# Fitting a nanobody to a charged, proline-rich site on an HxlR-type protein

This site on an HTH hxlR-type domain-containing protein poses a mixed chemical problem. Its helices place acidic and basic side chains among nonpolar ones, while a nearby loop is rich in proline and valine. A binder has to cover the greasy surface without burying charges that lack a partner.

All structures and outcomes here are model predictions, and none was measured experimentally.

Target sequence: MSVNCKSSYNCPVEATIDLIGGKYKSVILWHLMGKTLRYSELHKLVPKATDKMLAQQLRELENDGLINRKVYPVVPPKTEYSLTDFGNTLAPILDAMCDWGTVYLDEVNILPTCCKSQK

Starting nanobody: QVQLVESGGGSVQAGGSLRLSCAASGNDVGELYIGWFRQGPGKEREGVASIDLANGITYYTDSVKGRFTISQDNAKNTIYLQMNSLKPEDTAMYFCAGWPPEADLDPSSDDAAYWGRGTQVTVSS

Numbering is sequential along each chain, with no antibody scheme, and residues belong to the nanobody unless marked as the target's. Each step made a pair of swaps in the baseline, meaning the best design up to that point.

## 1. P107A and D111E

In CDR3, Pro107 rested against target Pro76, and Asp111 sat near the like-charged target Asp51. The pair was flagged as probably far looser than the baseline in the prediction, and was dropped.

The variant had no reliable pose. Alanine may have given up a useful ring-to-ring contact, while glutamate kept the negative charge, but this step alone could not separate their effects.

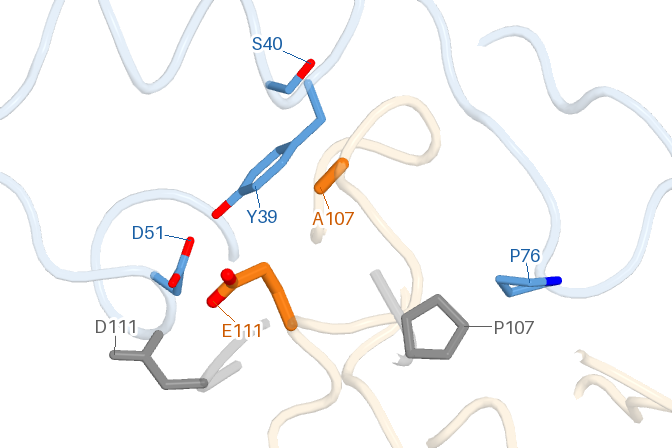
P107A and D111E laid onto the earlier pose, with old side chains gray, new ones orange, and target Tyr39, Ser40, Asp51 and Pro76 blue. Only one of the repeated predictions is pictured each time, with dashes for its possible hydrogen bonds; some don't hold up in repeat predictions, and the text doesn't count them.

## 2. D104H and L105E

Asp104 in CDR3 formed a salt bridge with target Arg38, hydrogen-bonded to the backbone and side chain of target Thr79, and touched target Tyr39 and Lys78. Leu105 lay against target Pro76. Relative to the baseline, the swaps were predicted to disfavor complex formation, and neither was kept.

No dependable geometry emerged. Histidine probably could not replace a carboxylate beside arginine, and glutamate would be a poor partner for a nonpolar proline ring.

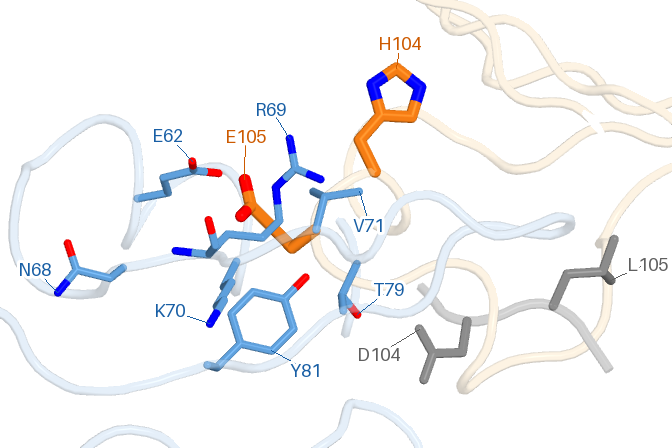
D104H and L105E overlaid on the earlier pose, with target Glu62, Arg69, Val71, Thr79 and Tyr81.

## 3. S50Q and A112L

Ser50 in CDR2 only grazed target Val75 and Pro77, while Ala112 in CDR3 leaned on target Asp51. The binder with these swaps was expected to bind less avidly than the baseline, so it was set aside.

Its placement was uncertain. Both side chains grew, making crowding plausible, but there were no trustworthy contacts to confirm that.

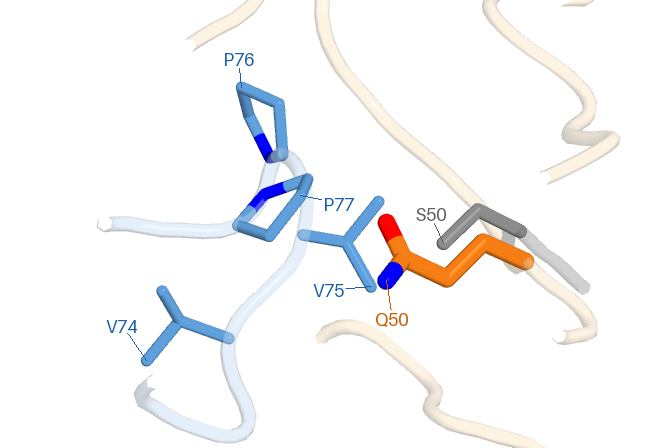
S50Q beside target Val74, Val75, Pro76 and Pro77.

## 4. P101L and E102D

In CDR3, the backbone of Pro101 hydrogen-bonded to target Arg69. Glu102 made a salt bridge with target Arg59 and a backbone hydrogen bond to target Tyr81, touched target Ala55 and Leu58, and lay near the acidic target Glu62. Predicted binding deteriorated versus the baseline, which stayed in place.

The complex could not be modelled with confidence. Losing proline may have loosened the loop, and aspartate, although still negative, may have been too short to pair well with the arginine.

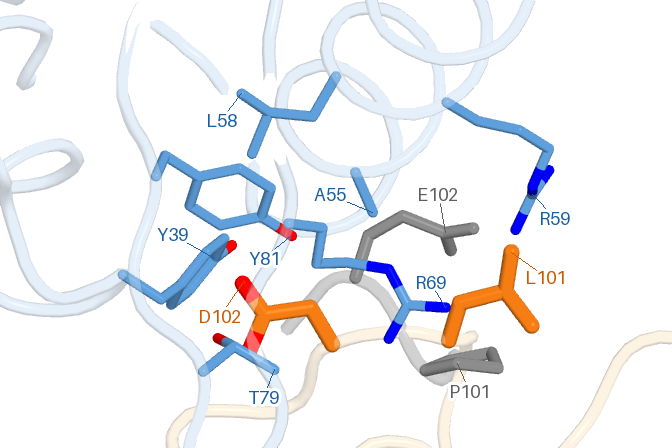
P101L and E102D superimposed on the earlier pose, near target Ala55, Leu58, Arg59, Arg69 and Tyr81.

## 5. W99F and A112S

Trp99 in CDR3 covered target Pro76, and Ala112 touched target Asp51. Computed binding went down with this pair, and it was discarded.

No clear pose was available. Aromatic faces pair well with proline, so the smaller phenylalanine may have covered it less effectively, though a cost from serine could not be excluded.

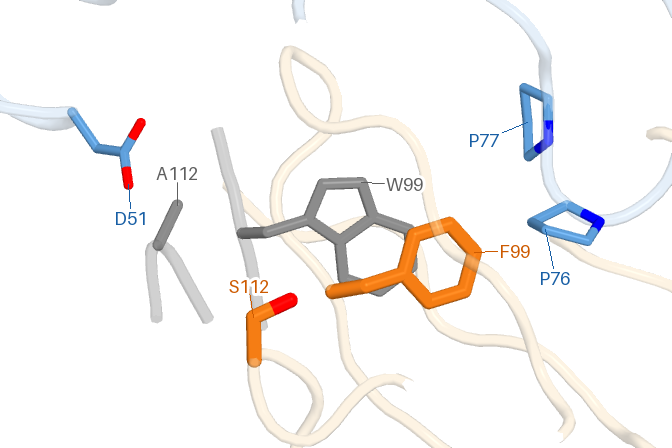
W99F and A112S with target Asp51, Pro76 and Pro77.

## 6. N55T and D111E

Asn55 in CDR2 had no persistent contact with the target, while Asp111 was close to target Asp51. The prediction marked this variant as probably indistinguishable from the baseline, so the starting design remained.

Neither Thr55 nor Glu111 engaged the target consistently, and losing the close approach of like charges brought no evident gain. Since D111E was tolerated here, P107A became the likelier cause of the large loss in step 1.

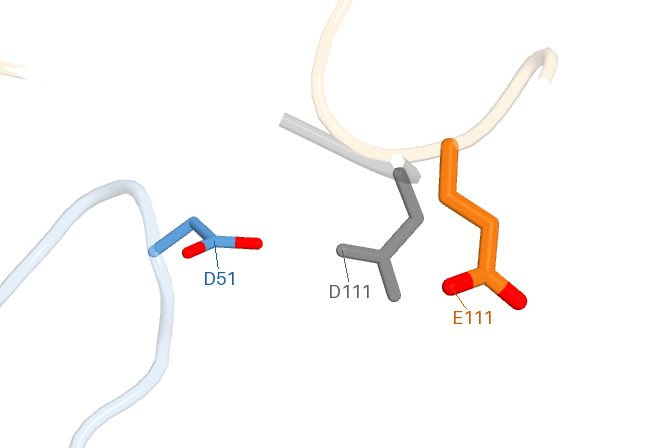
D111E shown with target Asp51.

## 7. Y59Q and E102R

Tyr59 in CDR2 lay across target Pro73 and Pro77, and Glu102 was paired with target Arg59. Relative to the baseline, these swaps seemed to strongly disfavor the modelled complex, and they were rejected.

There was no credible pose to inspect. Arginine would put a positive charge against target Arg59, and glutamine would take an aromatic face away from the prolines. Either could have contributed.

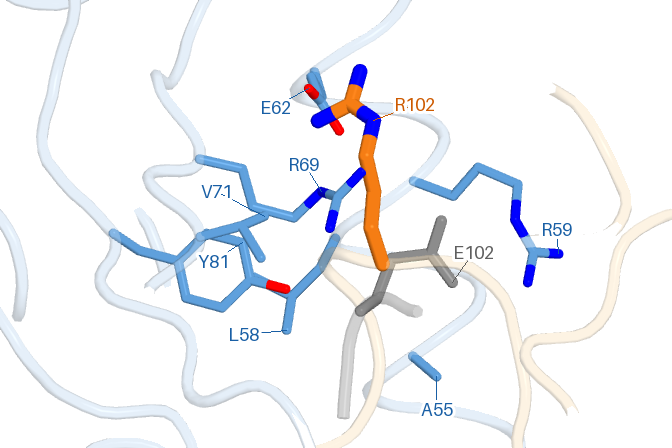
E102R placed on the earlier pose among target Ala55, Leu58, Arg59, Glu62 and Arg69.

## 8. Y33E and A103D

Tyr33 in CDR1 contacted target Pro77, and Ala103 in CDR3 sat against target Tyr39. This binder was predicted to bind far less avidly than the baseline and went no further.

Its binding mode was unresolved. Both swaps put carboxylates where uncharged side chains had met rings, so the cost of stripping water from those charges was a plausible cause.

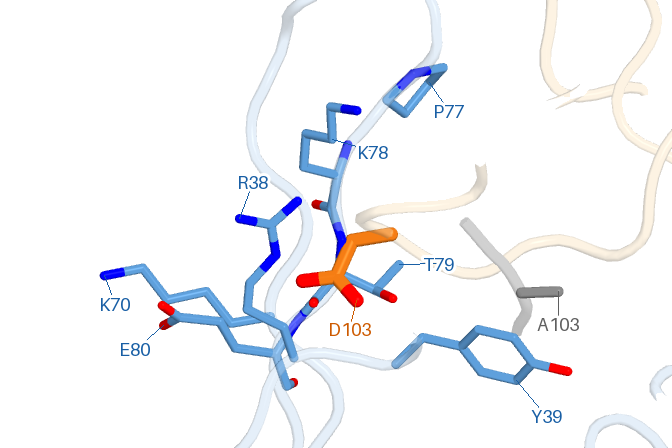
A103D laid onto the earlier pose, with target Arg38, Tyr39, Pro77, Lys78 and Thr79.

## 9. P100L and A112N

Pro100 in CDR3 touched target Ala55, and Ala112 touched target Asp51. Predicted binding improved over the baseline, and both swaps were carried forward.

Leu100 and Asn112 kept those same partners, so the contacts did not readily explain the gain. Leucine may have fitted the small nonpolar patch better, and an amide could suit an acidic neighbor. Neither swap could be credited alone.

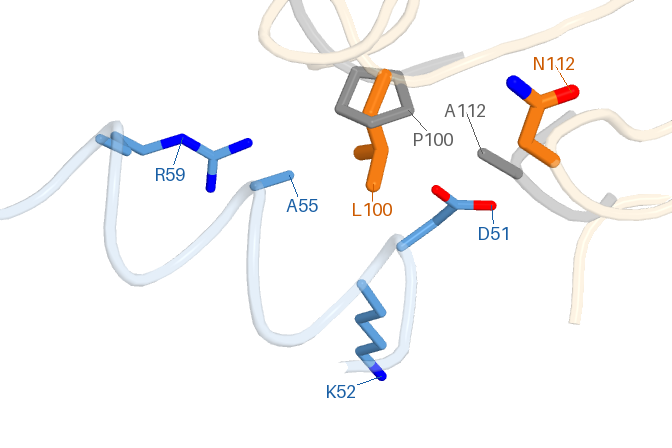
P100L and A112N near target Asp51, Lys52, Ala55 and Arg59.

## 10. Y59R and E102K

In the new baseline, Tyr59 reached target Val71, Pro73 and Pro77, while Glu102 still bridged to target Arg59. Computed binding went down sharply, and the pair was dropped.

No reliable pose came out. As in step 7, the tyrosine was lost and position 102 turned positive, suggesting poorer loop coverage, repulsion from target Arg59, or both.

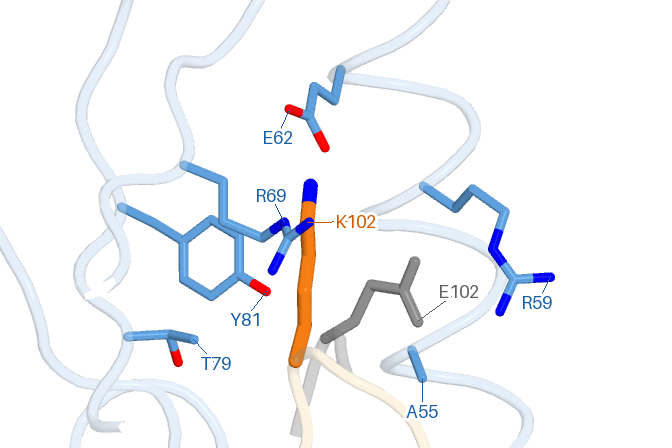
E102K overlaid on the earlier pose, with target Ala55, Arg59, Glu62, Arg69 and Tyr81.

## 11. Y59E and D104P

Tyr59 spanned target Val71, Pro73 and Pro77, and Asp104 engaged target Arg38, Tyr39 and Thr79. The prediction flagged these swaps as probably looser than the baseline, so they were not adopted.

Glu59 retained only target Pro73. Pro104 nestled against target Tyr39, Pro77 and Thr79, but without aspartate's salt bridge or hydrogen bonds. Elsewhere, Trp99 gained contact with target Pro77, and Pro101 lost its backbone bond to target Arg69. The added nonpolar contact apparently did not repay the losses.

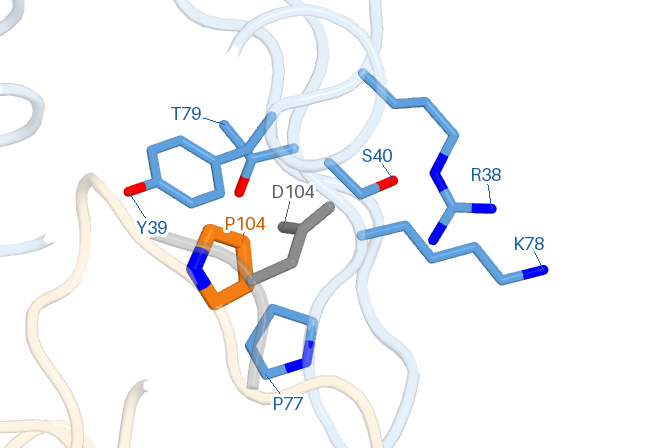
D104P among target Arg38, Tyr39, Pro77 and Thr79.

## 12. A103I and S108N

Ala103 touched target Tyr39, while Ser108, also in CDR3, had no lasting target contact. Relative to the baseline, this pair was predicted to favor complex formation, and the variant became the new baseline.

Ile103 kept target Tyr39 and extended to target Asp51 and Ala55, and Asn112 gained a hydrogen bond to target Asp51. Asn108 found no regular partner. Better filling of space by the branched isoleucine was the likeliest explanation, although an indirect effect of S108N remained possible.

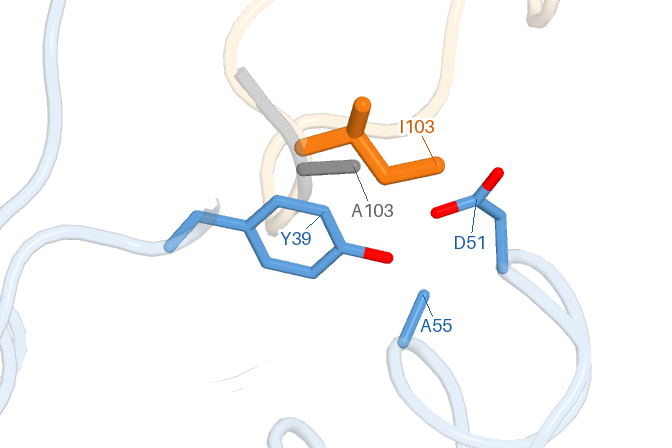
A103I with target Tyr39, Asp51 and Ala55.

## 13. E31K and E102V

Glu31 in CDR1 and Glu102 each formed a salt bridge with target Arg59. The binder with these swaps was expected to bind far less avidly than the baseline and was discarded.

Lys31 disengaged from the target. Val102 touched target Tyr39 and Ala55 but lost the salt bridge and the backbone bond to target Tyr81. Leu100 also left target Ala55, and Asp104 lost target Tyr39 and its bond to the target Thr79 side chain. Removing the arginine's acidic partners may have unsettled the surrounding CDR3.

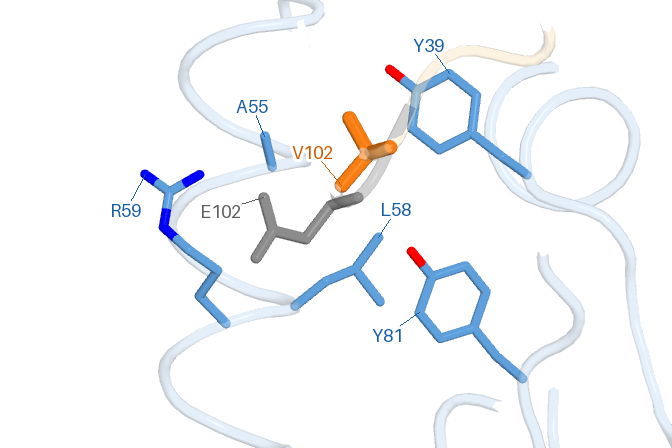
E102V beside target Tyr39, Ala55, Leu58, Arg59 and Tyr81.

## 14. D104N and L105V

Asp104 held target Arg38, Tyr39 and Thr79, and Leu105 met target Pro76. Modelled binding deteriorated versus the baseline, and neither swap was kept.

Asn104 preserved the contact with target Tyr39 and the hydrogen bonds to target Thr79, and Val105 still reached target Pro76. The visible loss was the salt bridge to target Arg38. That suggested the charge itself mattered, though the shorter valine may have shared the cost.

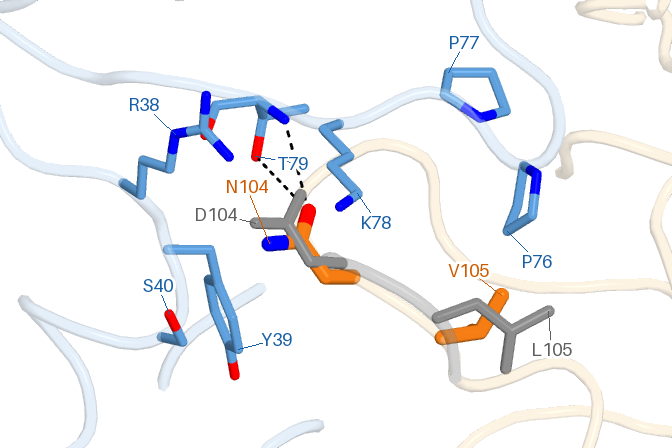
D104N and L105V with target Arg38, Tyr39, Pro76 and Thr79.

## 15. I103S and D104V

Ile103 lay against target Tyr39, Asp51 and Ala55, next to Asp104 and its polar links to target Arg38 and Thr79. Predicted binding fell steeply, leaving the baseline unchanged.

The variant could not be placed reliably. Serine would remove nonpolar bulk, and the valine side chain offers neither charge nor hydrogen bonding, so both positions were probably mismatched.

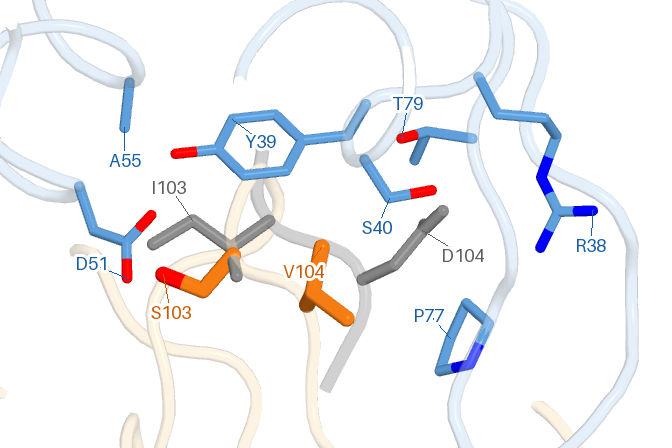
I103S and D104V among target Arg38, Tyr39, Asp51, Ala55 and Thr79.

## The resulting design and what the predictions favor

The best design came from step 12 and carried P100L, A103I, S108N and A112N, all in CDR3. It was predicted to bind far better than the start, with a confidently modelled interface.

Final sequence: QVQLVESGGGSVQAGGSLRLSCAASGNDVGELYIGWFRQGPGKEREGVASIDLANGITYYTDSVKGRFTISQDNAKNTIYLQMNSLKPEDTAMYFCAGWLPEIDLDPNSDDNAYWGRGTQVTVSS

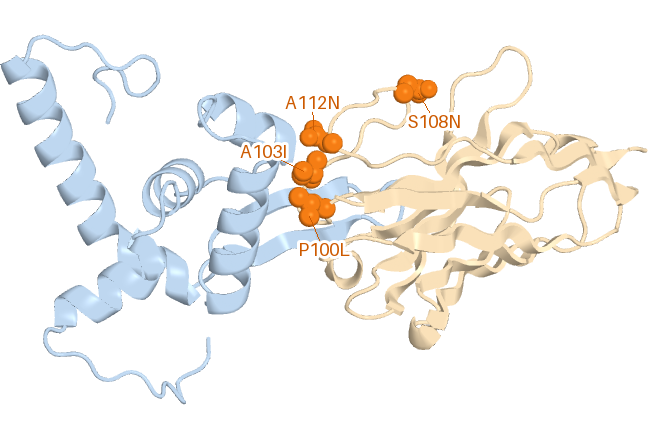
The whole final complex, with the target pale blue, the binder pale orange, and side chains that differ from the start as orange spheres.

The predictions favor acids facing the target's arginines: Glu31 and Glu102 at target Arg59, and Asp104 at target Arg38, where it also hydrogen-bonds to target Thr79. Backbone bonds from Pro101 to target Arg69 and from Glu102 to target Tyr81 accompany that network.

Around the target's proline-rich loop, they favor keeping rings and nonpolar side chains. Framework Phe37, Trp99, Leu105 and Pro107 surrounded target Pro76, while Tyr33 and Tyr59 covered target Pro77, with Tyr33 also hydrogen-bonding to target Arg69. The predicted gains came with larger aliphatic residues, Leu100 and Ile103, near target Ala55, and a neutral amide, Asn112, beside target Asp51.

They argue against shortening, neutralizing or reversing the acid at 102, removing the charge at 104, trimming or charging the residues that cover the prolines, and making 103 polar. Because every step paired its swaps, these patterns are firmer than the verdict on any single substitution.